The target was a DUF2750 domain-containing protein from Pseudomonas, a family named for a domain of unknown function.

Target sequence: MSRDDRLDYFLHKVSDFEEVWGLHDNGWATSGFADGEAVPFWPEAALAMSCATAEWSGYEARSIPLGDFLVKWLPGMQADRRVCQVFPVPQCQGLVMTADDLARALWQVMD

The site was built mainly from helical residues. Trp107, Val109 and Met110 lay near the end of the chain and led into the loop residue Asp111. Ser15 sat beside the loop residue Glu18, and Leu66, Gly67 and Val71 supplied a further, largely nonpolar patch. The site therefore offered a broad aromatic surface flanked by two acidic side chains.

The binder was a nanobody, numbered here sequentially along the chain rather than by an antibody scheme.

Starting binder sequence: EVQLVESGGGLVQAGGSLRLSCVASGITGDTSPMAWYRQPPGNERDWVATITNRKKLYADSVKGRFTVSRDNAKNTLYLQMNSLEPEDTATYYCWDYKRKIWGQGTLVTVSS

Computed backbone of the complex, before any changes:
């Protein structure tokens, strides 16, 4: 699956099931990215758990309700200039998007 | 200029129902995703429900009790609130996602 195919899958899966998944262990998983941090998000718990290796060993999948994601998470991340890493897999980084761009994509799928 | 005005708030006993309205004036063209938020006394605004063309989304605390709807011909957003609990006491606001504007709010008080 290409990054674009994973983005499309993420947008539709998250829209249909109304939840977004991250990895959590006394804080949400992040990675370094250029001038700041990227926060990874997955469409399903099992897909998030497939990336709970190495530095993220011991993290567990935790859901974020889609409403909270859209109204709290993404605006807060945009203000903090943190970017989203959409649907990473063990051997391939997810698509890096600004929080505003991800929010726009989600609204468009649901509109 | 677009303005949002909420109405329908009031005092209601626990177990009761209320229907809130949010009338948008000055709107032309495209629909927008719309939301209801609430601000309990002394607390921050919490998301309640969102309506888009394809989806209705609800906070867990209101699922099964609240229904969001809208009448695009009247530019009106509704929130039907059933089985009200004292914890639902708050000022309720509507929000327009595309235009990034808030309404003025309507107070709902649920007595035990």
């Amino acid at each position: 699956m290409s990054r674009d195919d994973r983005l499309d899958y993420f947008l539709h899966k998250v829209s249909d099931f109304e939840e977004v998944w991250g990895l959590h262990d006394n804080g949400w998983a992040t990675s370094g990215f250029a001038d700041g941090e990227a926060v990874p998000f997955w469409p399903e718990a099992a897909l998030a758990m497939s990336c709970a290796t190495a530095e993220w060993s011991g993290y567990e999948a935790r859901s974020i309700p889609l409403g909270d994601f859209l109204v709290k998470w993404l605006p807060g991340m945009q203000a903090d200039r943190r970017v989203c890493q959409v649907f990473p897999v063990p051997q391939c980084q997810g698509l890096v998007m600004t929080a505003d761009d991800l929010a726009r994509a989600l609204w468009q799928v649901m509109d | 200029e677009v303005q949002l005005v909420e109405s329908g708030g009031g005092l209601v006993q626990a177990g009761g129902s209320l229907r809130l309205s949010c009338v948008a004036s000055g709107i032309t063209g495209d629909t927008s995703p719309m939301a209801w938020y609430r601000q309990p006394p002394g607390n921050e605004r919490d998301w309640v429900a969102t309506i888009t063309n394809r989806k209705k989304l609800y906070a867990d605390s209101v699922k099964g009790r609240f229904t969001v709807s809208r009448d695009n011909a009247k530019n009106t957003l509704y929130l039907q609130m059933n089985s009200l609990e004292p914890e639902d006491t708050a000022t309720y606001y509507c929000w327009d996602y595309k235009r990034k504007i808030w309404g003025q709010g309507t107070l709902v008080t649920v007595s035990s």

In the starting model, the binder's Pro33 (CDR1), Thr50 and Thr52 (CDR2) and Tyr97 (CDR3) all packed against the target's Trp107. Lys55 (CDR2) formed a salt bridge with Glu18, and its side chain also hydrogen-bonded to the backbone of Ser15. Leu57 (CDR2) rested on Glu18 and Leu66, while Lys98 (CDR3) paired with Asp111. Framework residues Tyr37 and Trp47 covered Val71. Every structure and every ranking described here was predicted by computation; none was tested at the bench.

**P33E**

Mutation P33E was predicted to be severely damaging, and the template was kept. In the template, Pro33 of CDR1 packed against the target's Trp107. With glutamate there, the prediction no longer settled on a trustworthy placement of the binder, so no replacement contact could be read. A likely contribution is that a charged side chain is a poor substitute for a nonpolar one against an aromatic ring.

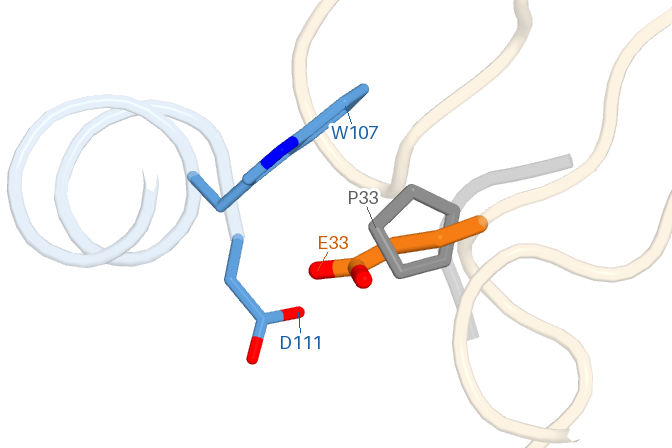
Close-up of P33E, with the old side chain in gray, the new one in orange and target residues Trp107 and Asp111 in blue. Throughout, dashed lines are the polar contacts of just the one model drawn; the text counts only contacts that most of the models share.

**K55T**

This variant ranked far lower than the template, which was retained. Lys55 of CDR2 had made a salt bridge with the target's Glu18, packed on Glu18 and Met110, and hydrogen-bonded through its side chain to the backbone of Ser15. Threonine is shorter and uncharged, so it could not have restored the salt bridge. The model gave no reliable pose, in keeping with the loss of an important anchor.

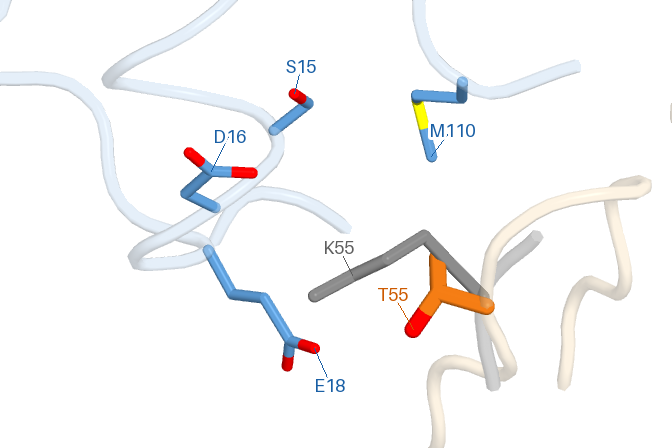
Close-up of K55T, with target residues Ser15, Asp16, Glu18 and Met110 drawn.

**L57V**

Mutation L57V was predicted to be tolerated, ranking level with the template without displacing it. The contacts nevertheless changed considerably, because the whole pose shifted. Leu57 had packed on the target's Glu18 and Leu66; Val57 packed on Val71 and Trp107 instead. Elsewhere, Trp47 reached Pro75, and Trp95 and Tyr97 reached Arg104, while Pro33 lost Trp107, Tyr37 lost Val71 and Trp47 lost Gly67. These gains and losses may have offset one another, so the result says little about valine in the original pose.

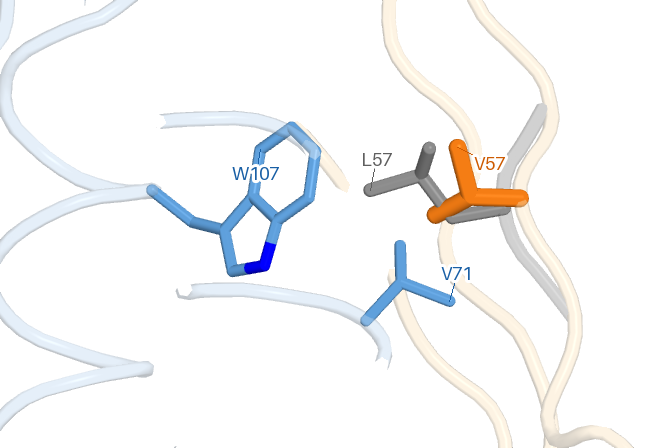
Close-up of L57V, with the old binder laid onto the new pose and target residues Val71 and Trp107 drawn.

**K55S**

Serine at position 55 made a far poorer predicted binder, and the template stood. The mutation removed the same lysine contacts: the salt bridge with Glu18, the packing on Glu18 and Met110, and the side-chain hydrogen bond to the backbone of Ser15. No dependable pose emerged with serine. Like threonine, it is small and neutral, and the most economical inference is that a short hydroxyl side chain cannot replace the long, positively charged one.

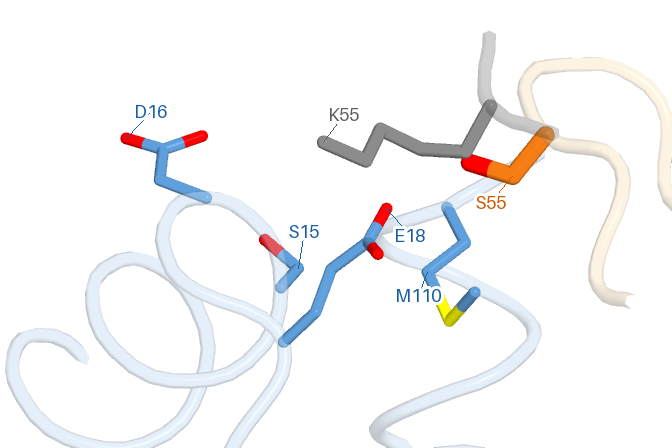
Close-up of K55S, with target residues Ser15, Asp16, Glu18 and Met110 drawn.

**L57I**

Mutation L57I was predicted to weaken binding, and the template did not change. Leucine had packed on the target's Glu18 and Leu66, whereas the isoleucine model offered no placement firm enough to interpret. The two side chains have the same atoms and similar nonpolar character but branch differently. Shape may therefore matter here, although without a reliable pose the contacts cannot confirm it.

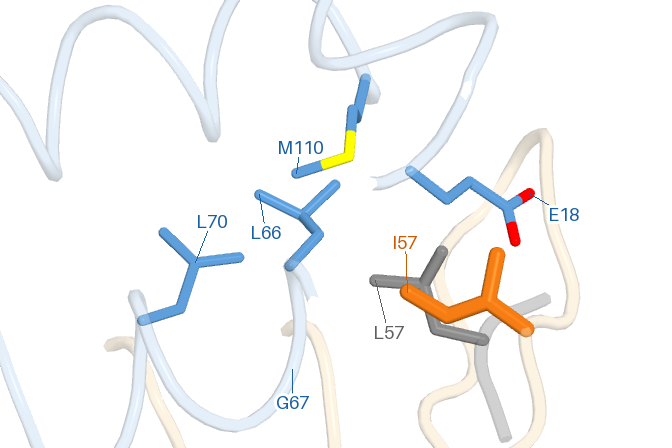
Close-up of L57I, with target residues Glu18, Leu66, Gly67, Leu70 and Met110 drawn.

**G29I**

This CDR1 variant ranked higher than the template and replaced it. Neither Gly29 nor Ile29 made a lasting contact with the target, so the predicted benefit did not come from a visible new interaction. Isoleucine is bulkier and less flexible than glycine, and an indirect effect on the loop is possible, but the contacts leave the improvement unexplained. From this point the template carried Ile29.

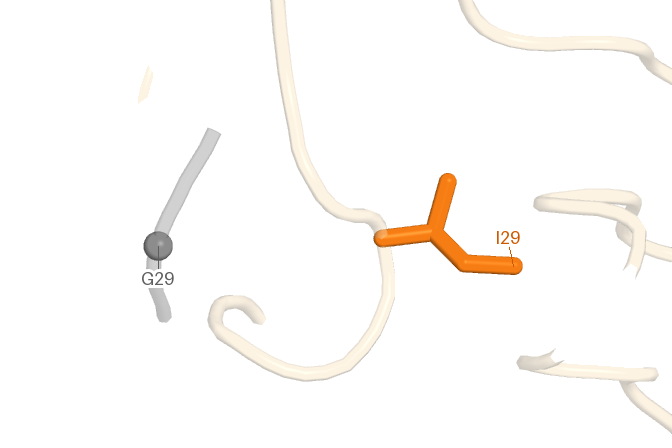
Close-up of G29I, with the old binder laid onto the new pose and no target residue close enough to be drawn.

**K55L**

On the template with Ile29, mutation K55L was predicted to be strongly damaging, and it was not carried forward. Lysine's salt bridge with the target's Glu18 and its side-chain hydrogen bond to the Ser15 backbone were both beyond the chemistry of leucine. The prediction did not converge on a credible pose. Leucine is considerably larger than serine or threonine, which suggests that restoring nonpolar bulk without the charge was not enough.

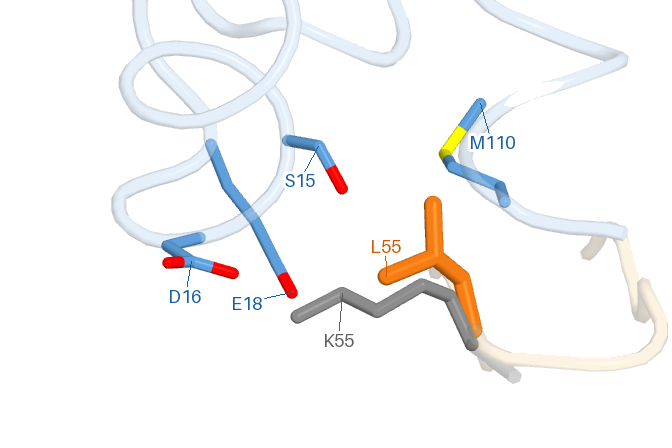
Close-up of K55L, with the variant laid onto the earlier design's pose and target residues Ser15, Asp16, Glu18 and Met110 drawn.

**P33V**

Valine in place of Pro33 ranked far lower, leaving the template as it was. Here a pose could be read, and Val33 still packed on the target's Trp107, just as proline had. The recorded losses lay elsewhere: Thr52 no longer packed on Met110, and Lys55 no longer packed on Glu18. Keeping a compact, nonpolar side chain against the tryptophan was evidently insufficient. Proline's distinctive backbone rigidity may matter, but the contacts do not establish this.

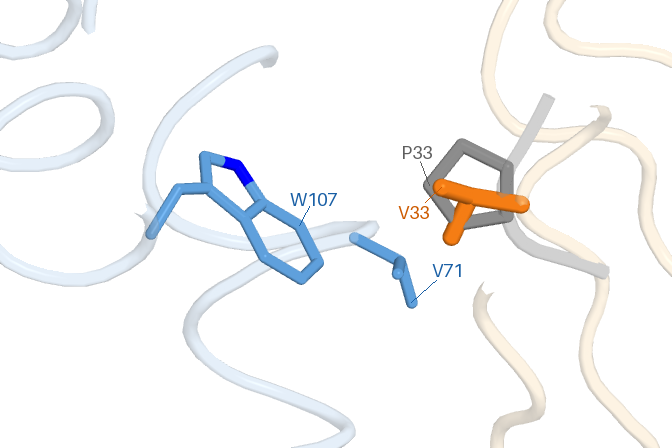
Close-up of P33V, with the old binder laid onto the new pose and target residues Val71 and Trp107 drawn.

**K98Y**

Mutation K98Y was predicted to be advantageous, and the variant became the new template. In the starting model Lys98 had paired with the target's Asp111, but in the template with Ile29 it made no lasting contact. Tyr98 packed on Trp107, and the binder's Leu57 gained a contact with the same residue. An aromatic side chain is well suited to packing against tryptophan, which plausibly accounts for at least part of the gain. The template now carried Ile29 and Tyr98.

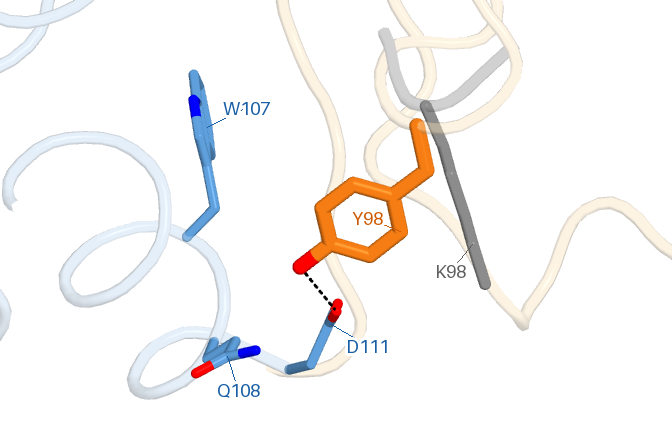
Close-up of K98Y, with target residues Trp107, Gln108 and Asp111 drawn.

**P33Y**

Tyrosine at position 33 was predicted to bind much more weakly, so the template was unchanged. Proline had packed on the target's Trp107, and an aromatic replacement might have seemed a natural partner for it. Instead, the model could not place the binder with confidence. Tyrosine is much larger than proline, and crowding is one possible reason, though no dependable pose was available to show it.

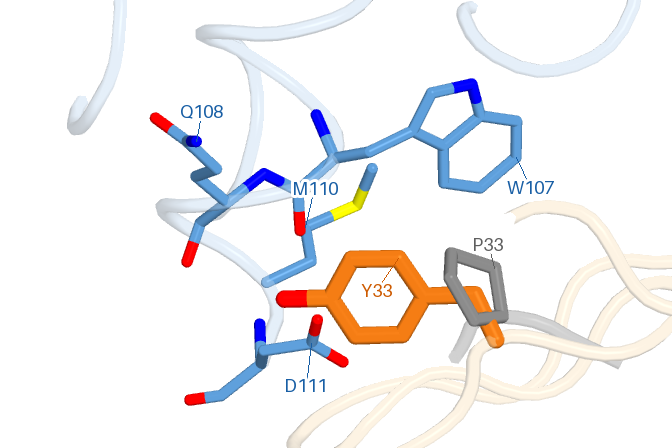
Close-up of P33Y, with the variant laid onto the earlier design's pose and target residues Trp107, Gln108, Met110 and Asp111 drawn.

**Y98F**

Removing the hydroxyl from Tyr98 gave a poorer predicted binder, and tyrosine was kept. Phe98 still packed on the target's Trp107, and the side chain of Arg54 even gained a hydrogen bond to the backbone of Val109. Since the aromatic ring and its packing survived, the lost hydroxyl is the likeliest cause of the decline. The contacts recorded for this comparison did not, however, show what that group had been doing.

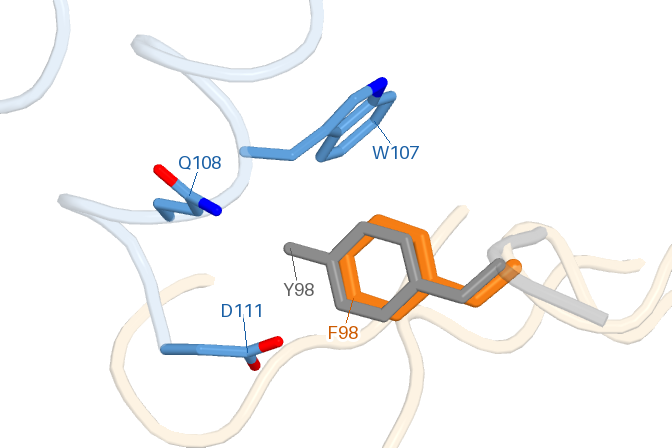
Close-up of Y98F, with target residues Trp107, Gln108 and Asp111 drawn.

**K55L on the Ile29/Tyr98 template**

Tried again on the newer template, K55L still ranked far lower and was rejected. This time the pose was readable. Leu55 kept the packing on the target's Glu18 and Met110 but lost the salt bridge with Glu18 and the hydrogen bond to the Ser15 backbone. Arg54 gained a salt bridge with Asp16 and a side-chain hydrogen bond to the backbone of Val109. Those additions did not rescue the variant, which points to lysine's own polar contacts as the important loss.

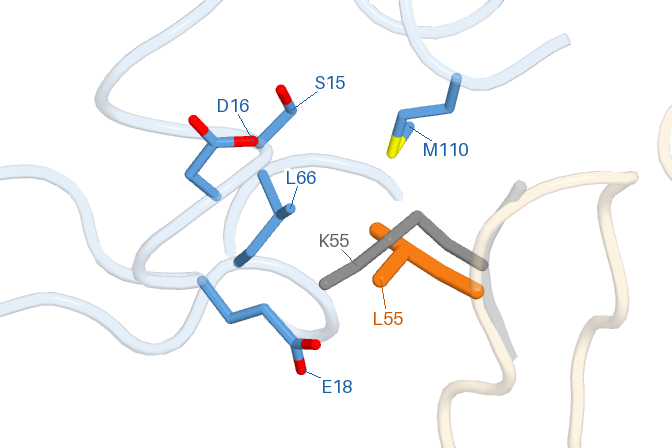
Close-up of K55L on the newer template, with target residues Ser15, Asp16, Glu18, Leu66 and Met110 drawn.

**Y98N**

Mutation Y98N was predicted to be damaging, and Tyr98 remained in the template. Tyrosine had packed on the target's Trp107; asparagine made no lasting contact. Arg54 again gained a side-chain hydrogen bond to the Val109 backbone, without compensating. Asparagine is polar but small and has no aromatic ring, so the lost packing on tryptophan offers a reasonable explanation.

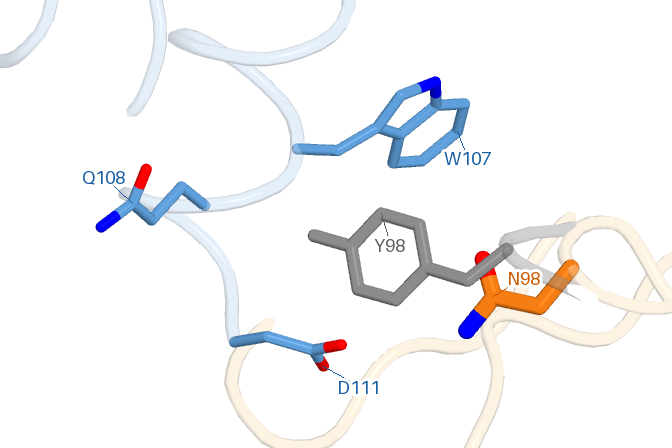
Close-up of Y98N, with target residues Trp107, Gln108 and Asp111 drawn.

**P33L**

Leucine at position 33 fared far worse than proline in the ranking, and the template was retained. Pro33 had packed on the target's Trp107, while the leucine model yielded no pose worth interpreting. Leucine is nonpolar, so hydrophobic character alone did not meet the demands of this position. Its greater bulk and flexibility may have been unfavorable, but the contacts cannot separate the two.

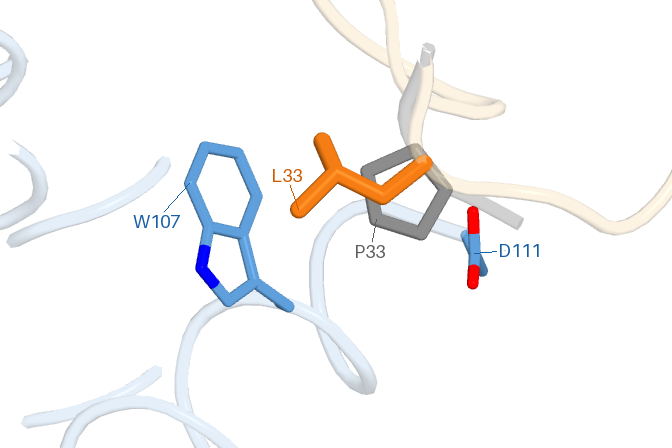
Close-up of P33L, with the variant laid onto the earlier design's pose and target residues Trp107 and Asp111 drawn.

**K55T on the Ile29/Tyr98 template**

The newer template did not make K55T acceptable: the variant was again predicted to bind far more weakly. The lysine being replaced still held its salt bridge with the target's Glu18, its packing on Glu18 and Met110, and its side-chain hydrogen bond to the Ser15 backbone. Threonine again left the binder without a well-defined placement. The repeated result fits a need for lysine's length and positive charge.

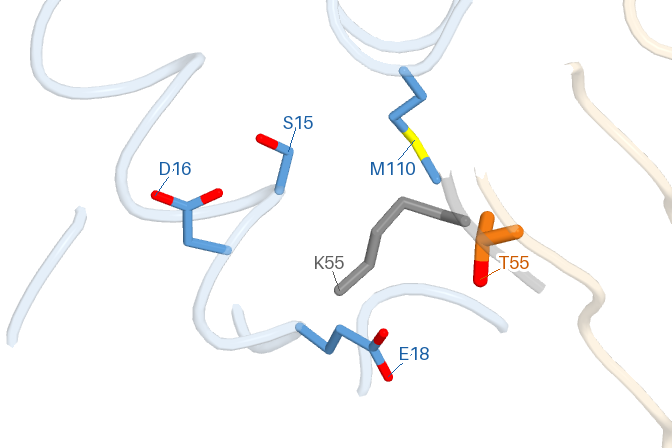
Close-up of K55T on the newer template, with target residues Ser15, Asp16, Glu18 and Met110 drawn.

**N53R**

Mutation N53R was predicted to be neutral, and the template was not replaced. Asn53 of CDR2 had packed on the target's Asp111. Arg53 kept that packing and added a hydrogen bond from its own backbone to Asp111. Although arginine is positively charged and Asp111 negatively charged, no salt bridge was recorded between them, which may be why the added charge brought no predicted benefit.

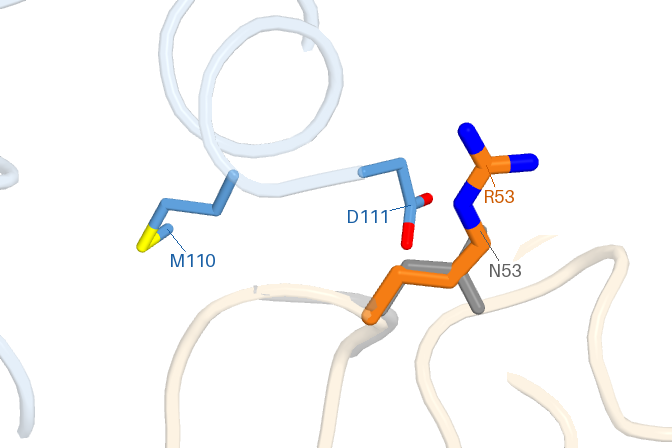
Close-up of N53R, with target residues Met110 and Asp111 drawn.

**L57V on the Ile29/Tyr98 template**

On this template, L57V ranked far lower and was not adopted, unlike its neutral result on the starting binder. Leu57 had packed on the target's Glu18 and Trp107, whereas Val57 made only marginal contact with Gly67. Thr52 gained packing on Asp111, and Arg54 gained a side-chain hydrogen bond to the Val109 backbone, but neither offset the change. Valine is shorter than leucine, which plausibly explains its reduced reach.

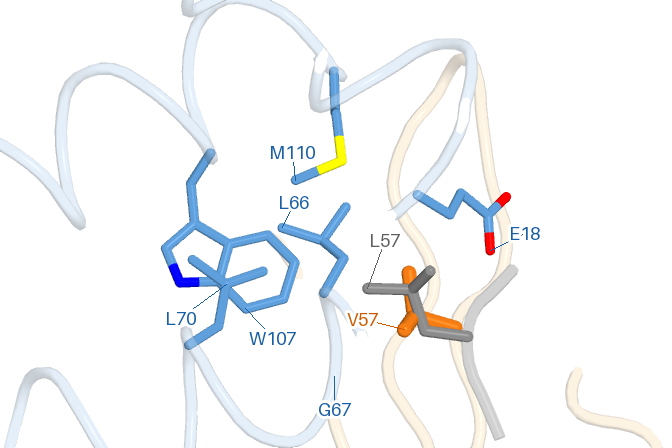
Close-up of L57V on the newer template, with target residues Glu18, Leu66, Gly67, Leu70, Trp107 and Met110 drawn.

**T31N**

Exchanging Thr31 of CDR1 for asparagine left the predicted ranking essentially unchanged, and the template stayed in place. Neither side chain made a lasting contact with the target. Both are small, polar and uncharged, so a neutral result is unsurprising at a position with no visible role in the interface.

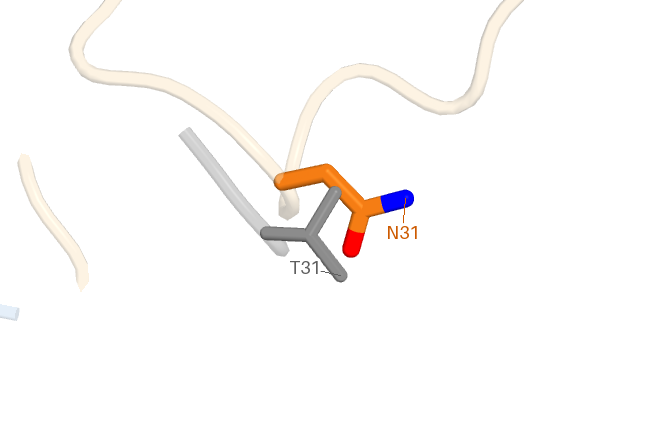
Close-up of T31N, with no target residue close enough to be drawn.

**Y97Q**

Mutation Y97Q produced a better predicted binder and was carried forward. Tyr97 of CDR3 had packed on the target's Trp107, and Gln97 did the same, while Leu57 lost its contact with that tryptophan. Glutamine is polar and lacks an aromatic ring, so a ring was apparently not essential at position 97. The contacts do not explain why the variant ranked higher rather than merely level.

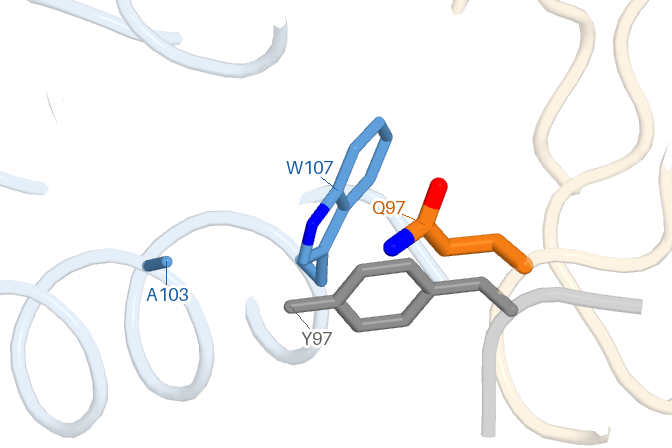
Close-up of Y97Q, with target residues Ala103 and Trp107 drawn.

**The resulting binder**

The best predicted binder combined G29I/K98Y/Y97Q and ranked far higher than the starting design.

Final binder sequence: EVQLVESGGGLVQAGGSLRLSCVASGITIDTSPMAWYRQPPGNERDWVATITNRKKLYADSVKGRFTVSRDNAKNTLYLQMNSLEPEDTATYYCWDQYRKIWGQGTLVTVSS

Its interface was modelled with confidence. Gln97 and Tyr98 both packed on the target's Trp107, and Tyr98 also packed on and hydrogen-bonded to Asp111. Lys55 retained its salt bridge with Glu18, and Leu57 packed on Glu18, Leu66 and Met110.

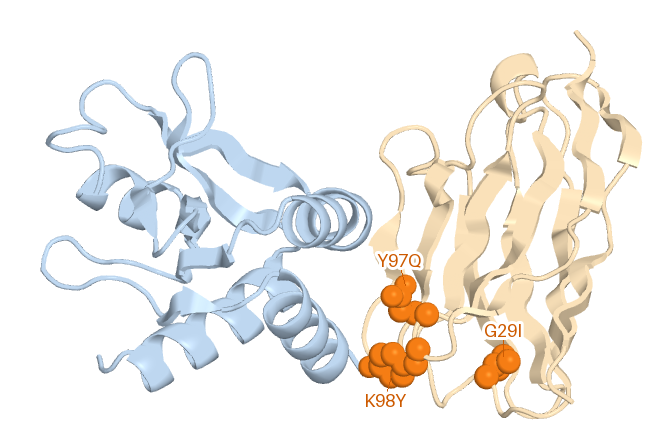
The whole final complex, with the target in pale blue, the binder in pale orange and the side chains that differ from the starting binder as orange spheres.

**What this target wants from a binder**

The predictions favored a binder that covered Trp107 while holding Glu18 with a positive charge. Lys55 was the clearest anchor. Serine, threonine and leucine all ranked far lower there, and leucine did so even when its packing survived. A long, positively charged side chain is therefore the safest choice; arginine was not tried.

Pro33 was equally sensitive. Glutamate, valine, tyrosine and leucine were all strongly disfavored, so proline is best kept, even though the valine result showed that contact with Trp107 was not the whole explanation.

At position 98, tyrosine was preferred over lysine, phenylalanine and asparagine, which supports an aromatic ring bearing a hydroxyl near Trp107 and Asp111. At position 97, glutamine outranked tyrosine, so adding aromatic residues around the tryptophan was not uniformly favored.

Leucine was the most dependable choice at position 57. Isoleucine ranked lower, and valine was tolerated only on the starting binder, where the pose shifted. Position 53 accepted asparagine or arginine equally well, and position 31 accepted threonine or asparagine. Isoleucine at position 29 was favored without touching the target, a reminder that a useful mutation need not make a visible contact, and that its cause may then remain unknown.